The target is small ribosomal subunit protein bS20 from Orientia.

Target sequence: MANHKSTQKSIRQDQKRNLINKSRKSNVKTFLKRVTLAINAGDKKVASEALSAAHSKLAKAANKGIFKLNTVSRKVSRLSRKIKQLEDKI

Starting minibinder: MSEEERAMIRAKERISAALEGAEEAMDEVDRSGINGPEADRAFDIIEAIAVLDTVEAYDEYQEAKERLRQ

Predicted complex (target, then binder):
Amino acid sequence: MANHKSTQKSIRQDQKRNLINKSRKSNVKTFLKRVTLAINAGDKKVASEALSAAHSKLAKAANKGIFKLNTVSRKVSRLSRKIKQLEDKI
Amino acid sequence: MSEEERAMIRAKERISAALEGAEEAMDEVDRSGINGPEADRAFDIIEAIAVLDTVEAYDEYQEAKERLRQ
Repeated sequence: MANHKSTQKSIRQDQKRNLINKSRKSNVKTFLKRVTLAINAGDKKVASEALSAAHSKLAKAANKGIFKLNTVSRKVSRLSRKIKQLEDKI
Repeated sequence: MSEEERAMIRAKERISAALEGAEEAMDEVDRSGINGPEADRAFDIIEAIAVLDTVEAYDEYQEAKERLRQ
């Protein structure tokens, strides 16, 4: 009869994962709005910090091979070039 | 309106579009039913792409603004 506990654990894990997705989505929206406002205001410090974080996330994703490249590969290539160009402009 | 002023307007529109595109992509992840680490990675990639699209558009804005001064 141990199977009852295993099944309920799976249901609780799914619910926890859904809450984490909602929280993650909300955090991303808040972060992007802050970056957009700072960029529109000309705040290079916030823009530079956001660029560094984005570069780190893309490097991790590329190292793990975790996304299918079709939709994103052109954007990733552009992003790499722009990181280099933006770093030179400071 | 000059070409430089049009470019500045387009760059500002791209900044808004990057935010809207990221929100739509995150909604698609939600609708897909993907969760856990796979969803976290998708959100990270969406966020990073939106940041760099925004920075690219800002760079184009500044280039056009500088040319307008000349």

Every structure and binding outcome here is a prediction from a modeled interface, not a measurement.

The first step makes R41H, E47A and E56D in the binder's second helix, and predicted affinity is essentially unchanged. Position 41 still rests on target I66. Alanine gives up E47's salt bridge to target K57 and its packing on V28 and F31, while D56 gains a salt bridge to target K82. Loss and gain may cancel, and the starting design remains the current lead.

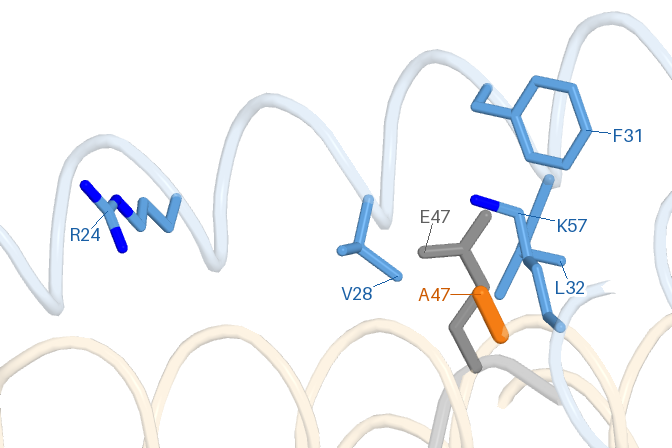
E47A near target V28, F31 and K57, with the old side chain gray, the new one orange and target residues blue. Here and below, any dashes link polar atoms that lie close in one sampled model; the text follows the consensus of the predictions, so the two can differ.

With D40L and F43E, also in helix 2, the design ranks lower. Binder F43 lies across target N21, R24 and K25, and glutamate probably cannot replace that broad ring, although the variant has no reliable pose to inspect.

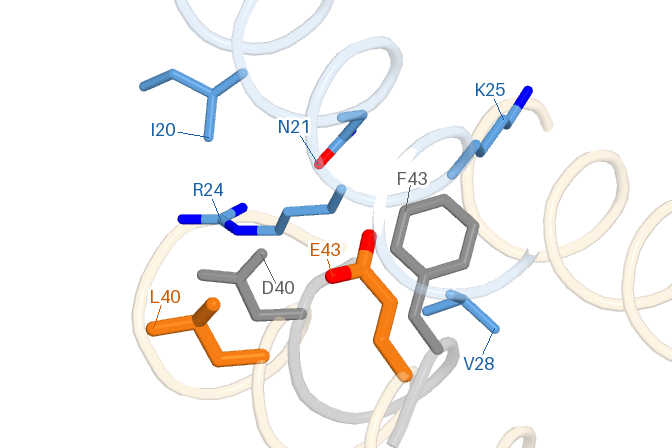
F43E and D40L beside target N21, R24 and K25.

Combining A48W, V55S and Y58F is predicted to diminish binding sharply. Binder A48, in helix 2, fits against target A54 and L58, where an indole may have no room. The modeled complex is uncertain, and the other substitutions could contribute.

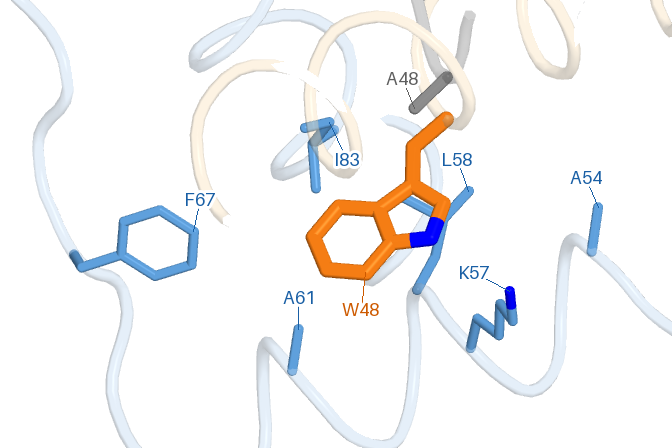
A48W with target A54, K57 and L58.

For A48Y with T54N, the predicted effect is strongly negative. Binder T54 only grazes target T36 and I39, so crowding at position 48 is the likelier cause, though no dependable pose confirms it.

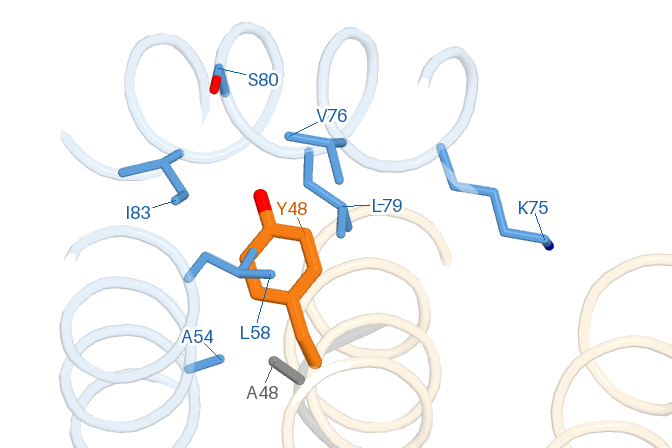
A48Y laid onto the earlier pose, near target A54 and L58.

E47Y and E56Y together are expected to reduce affinity. Tyrosine removes the charge paired with target K57, as alanine does in the neutral first step. The new contacts are unresolved, so bulk near target V28 and F31, or losing the acid at binder position 56, is only a plausible explanation.

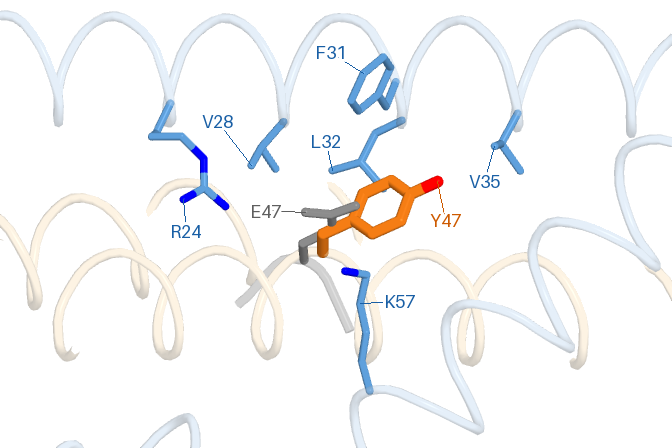
E47Y among target V28, F31 and K57.

Next come A50R and Y58T, and predicted affinity decreases. In the current lead's second helix, A50 meets target L32 and Y58 meets target I39. A long charged side chain and a shortened one could each spoil these nonpolar contacts, but the variant's placement is unclear.

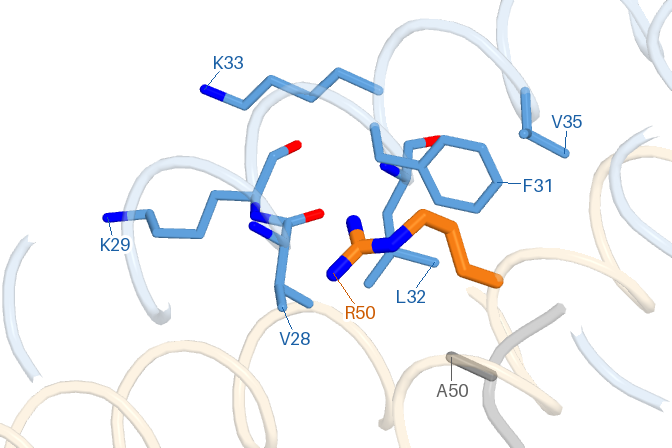
A50R laid onto the earlier pose, near target L32 and K33.

The step carrying E23D, L52V and D59P ranks far lower. It shortens the side chains touching target K29 and L58 and removes the acid paired with target K82. Proline may also distort helix 2. No trustworthy pose emerges, and these effects cannot be separated.

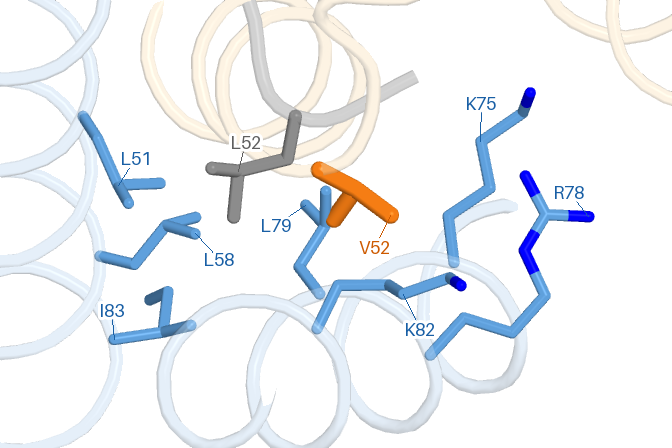
L52V laid onto the earlier pose, with target L58, K75 and L79.

A48F, V51L and E56W have a negative predicted effect. All three enlarge helix 2 side chains, and binder A48 and V51 both sit against target A54. The variant cannot be placed reliably, but a third setback involving a ring at position 48 suggests that space there is tight.

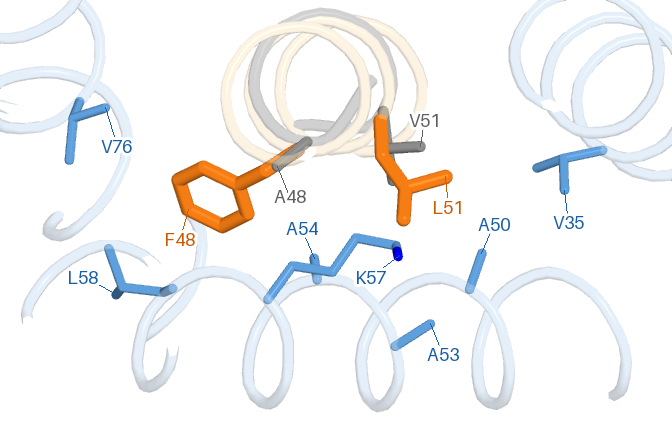
V51L and A48F near target A50, A54 and L58.

With M26G and E63R, predicted affinity decreases steeply. Binder E63 has no consistent partner, whereas M26 reaches from helix 1 onto target K25, V28 and K29. Glycine presumably forfeits that packing and loosens the helix, though the resulting geometry is uncertain.

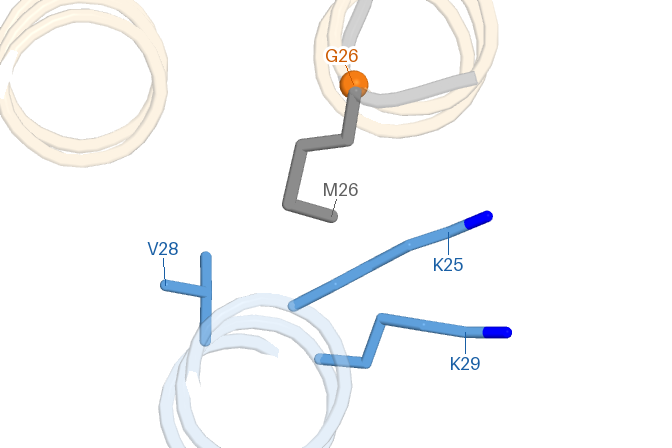
M26G laid onto the earlier pose, facing target K25, V28 and K29.

Y58W and D59I are predicted to boost binding greatly. Where tyrosine packs only on target I39, tryptophan spans I39, K44, A47 and L86 and hydrogen-bonds to the I39 backbone. Isoleucine trades the salt bridge with target K82 for packing on L79, K82 and I83. Elsewhere, binder F43 loses target K25. Covering this largely nonpolar patch probably explains the gain, although neither substitution is tested alone. Both carry forward in the current lead.

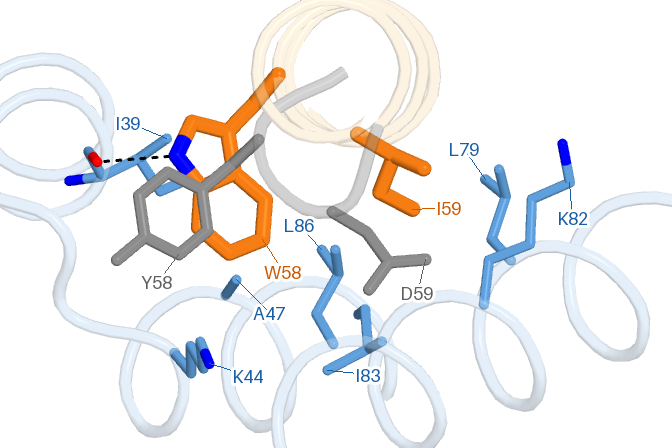
Y58W and D59I with target I39, A47, L79, I83 and L86.

After A22P, M26R and I34V, the design ranks far lower. Binder A22 only brushes target L32, but proline there could kink helix 1, and arginine brings positive charge toward target K25 and K29. Loop residue I34 bonds to target N21 through its backbone, which valine could also do. Without a dependable pose, these remain inferences.

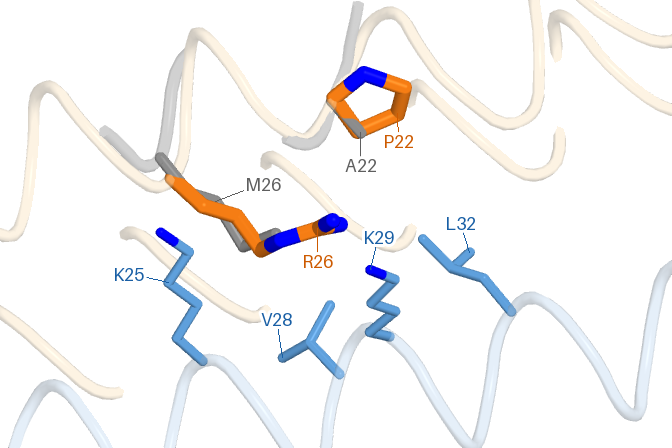
M26R and A22P near target K25, V28, K29 and L32.

Pairing A22M with L52Q is expected to reduce affinity substantially. Methionine gains packing on target K29 and L32, while position 52 leaves target L58 for L79, K82, I83 and L86. Binder E56, I59 and Q62 lose their contacts with target K75, L79 and L86, respectively. A polar amide in this greasy patch may unsettle the fit of helix 2.

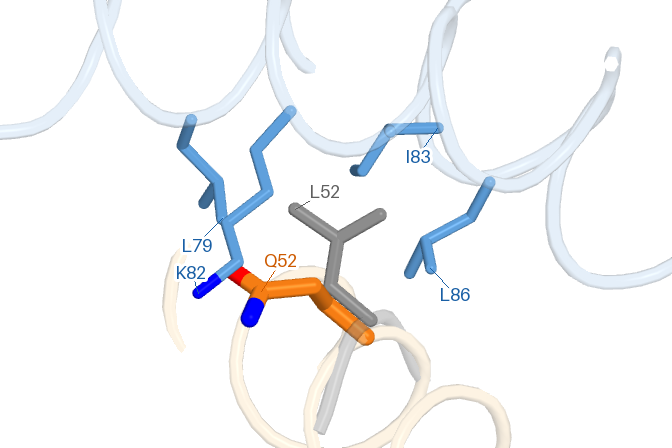
L52Q near target L79, K82, I83 and L86, with the old binder laid onto the new pose.

V51F with L52I is predicted to diminish binding markedly. Phenylalanine keeps target A50 and A54 and adds F31, L32 and V35, while isoleucine exchanges target L58 for A54 and K75. Binder D40 loses its packing on target R24, and binder D53 its salt bridge to target K75. The extra bulk may gain local contacts by displacing the helix.

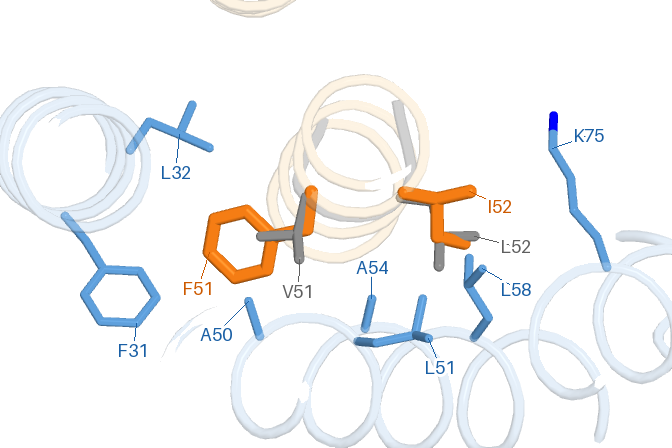
V51F and L52I among target F31, L32, A54, L58 and K75.

For V51I and E66R, predicted affinity decreases sharply. Isoleucine adds target F31 and L32 to valine's contacts. Near the end of helix 2, arginine loses E66's contact with target K89 and only skims Q85. Either charge reversal beside a lysine or crowding at position 51 could be responsible.

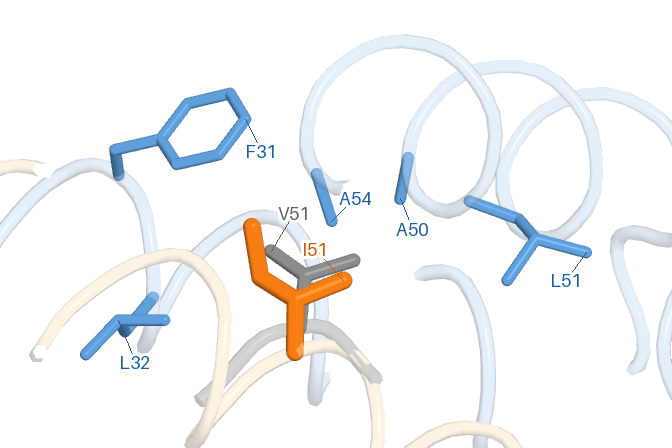
V51I with target F31, L32, A50 and A54.

N35G, I49E and T54I are expected to enhance affinity. Glycine gives up packing on target R17, but its loop neighbor G33 gains a backbone hydrogen bond to that arginine, perhaps through added flexibility. Position 49 still just grazes target L58, and I54 lightly touches target L32, T36 and I39. Binder F43 regains target K25 as binder D30 loses its salt bridge there. The contacts single out no cause, and all three substitutions join the current lead.

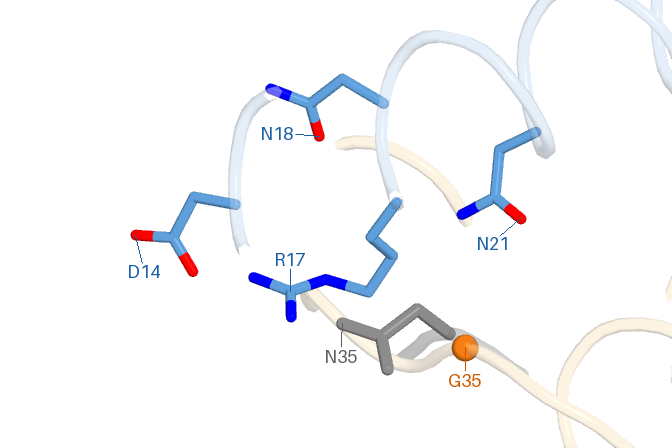
N35G beside target R17 and N21.

With I54A, I59V and Q62A, the predicted effect is negative. Valine holds target L79 and K82 but no longer reaches I83. Position 54 loses its light touch on target L32, while position 62 still meets target L86. Trimming these helix 2 side chains probably buries less nonpolar surface, despite contacts gained by helix 1.

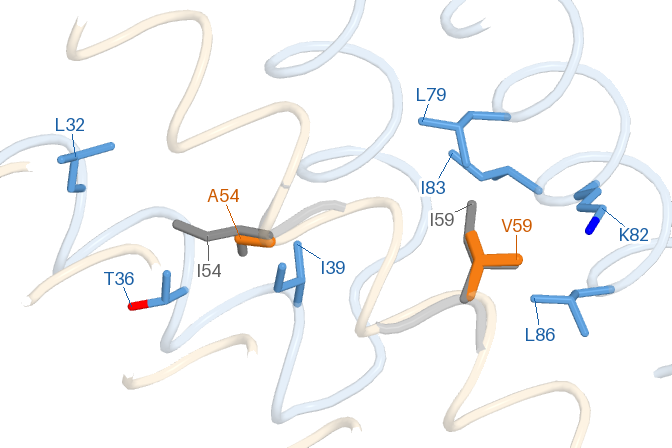
I59V and I54A with target T36, I39, L79, K82 and I83.

The variant with E23L, F43I and E66K ranks lower. Leucine lies against target K25 and K29 but loses the salt bridge to K29. Isoleucine keeps only target R24 of the ring's partners, and K66 drops the contact with target K89. A smaller side chain at 43 and fewer acids facing a basic surface could both matter.

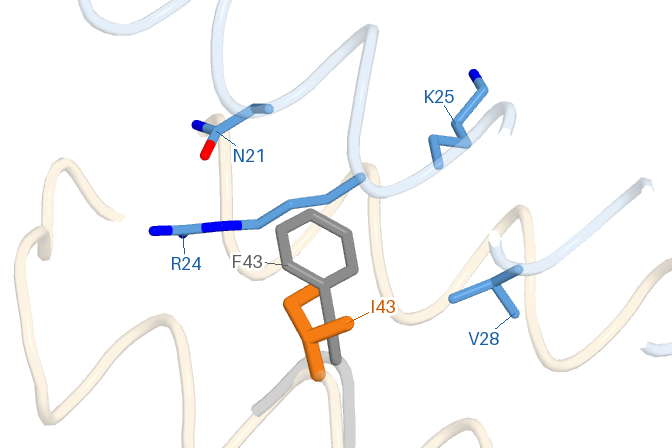
F43I near target N21, R24 and K25.

D27N and I59L leave predicted affinity about the same. In helix 1, asparagine turns the salt bridge to target K25 into a hydrogen bond, and binder D30 takes over the ion pair. Leucine keeps target L79, K82 and I83 and adds L86. Both exchanges look conservative, and the current lead stays as it is.

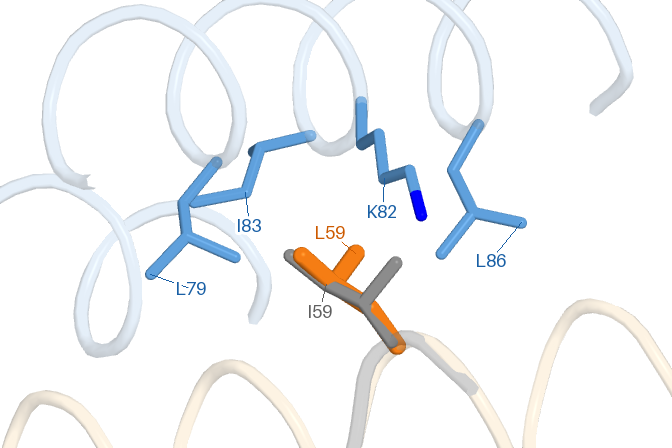
I59L with target L79, K82, I83 and L86.

The best design overall carries N35G, I49E, T54I, Y58W and D59I. It ranks far higher than the start, and its interface is modeled with confidence.

Final sequence: MSEEERAMIRAKERISAALEGAEEAMDEVDRSGIGGPEADRAFDIIEAEAVLDIVEAWIEYQEAKERLRQ

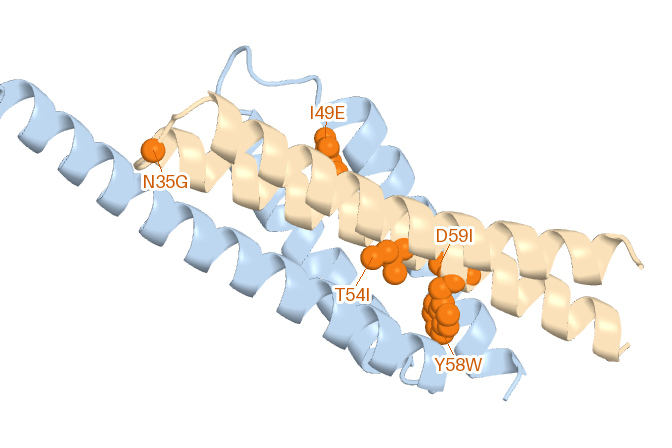
The final complex, with the target pale blue, the binder pale orange and side chains that differ from the start as orange spheres.

The predictions favor a binder whose second helix carries most of the interface. They prefer tryptophan at 58, against target I39, A47 and L86, together with isoleucine or leucine at 59, against target L79 and I83. Mid-helix, they favor compact nonpolar residues, binder A48, A50 and V51, beside L52 on target L58. Binder F43 and M26 supply broad packing around target K25, and a loop with glycine at 35 offers its backbone to target R17 and N21.

Around this core, acids suit the target's lysines and arginines: binder E23 meets target K29, binder D44 target R24 and K57, binder D53 and E56 target K75, and binder E66 target K89. The acids at 27 and 47 appear replaceable when another salt bridge forms. Although every step mixes substitutions, the predictions argue against rings at 48, anything larger than valine at 51, losing the ring at 43, prolines within the helices, and new positive charge facing this basic target.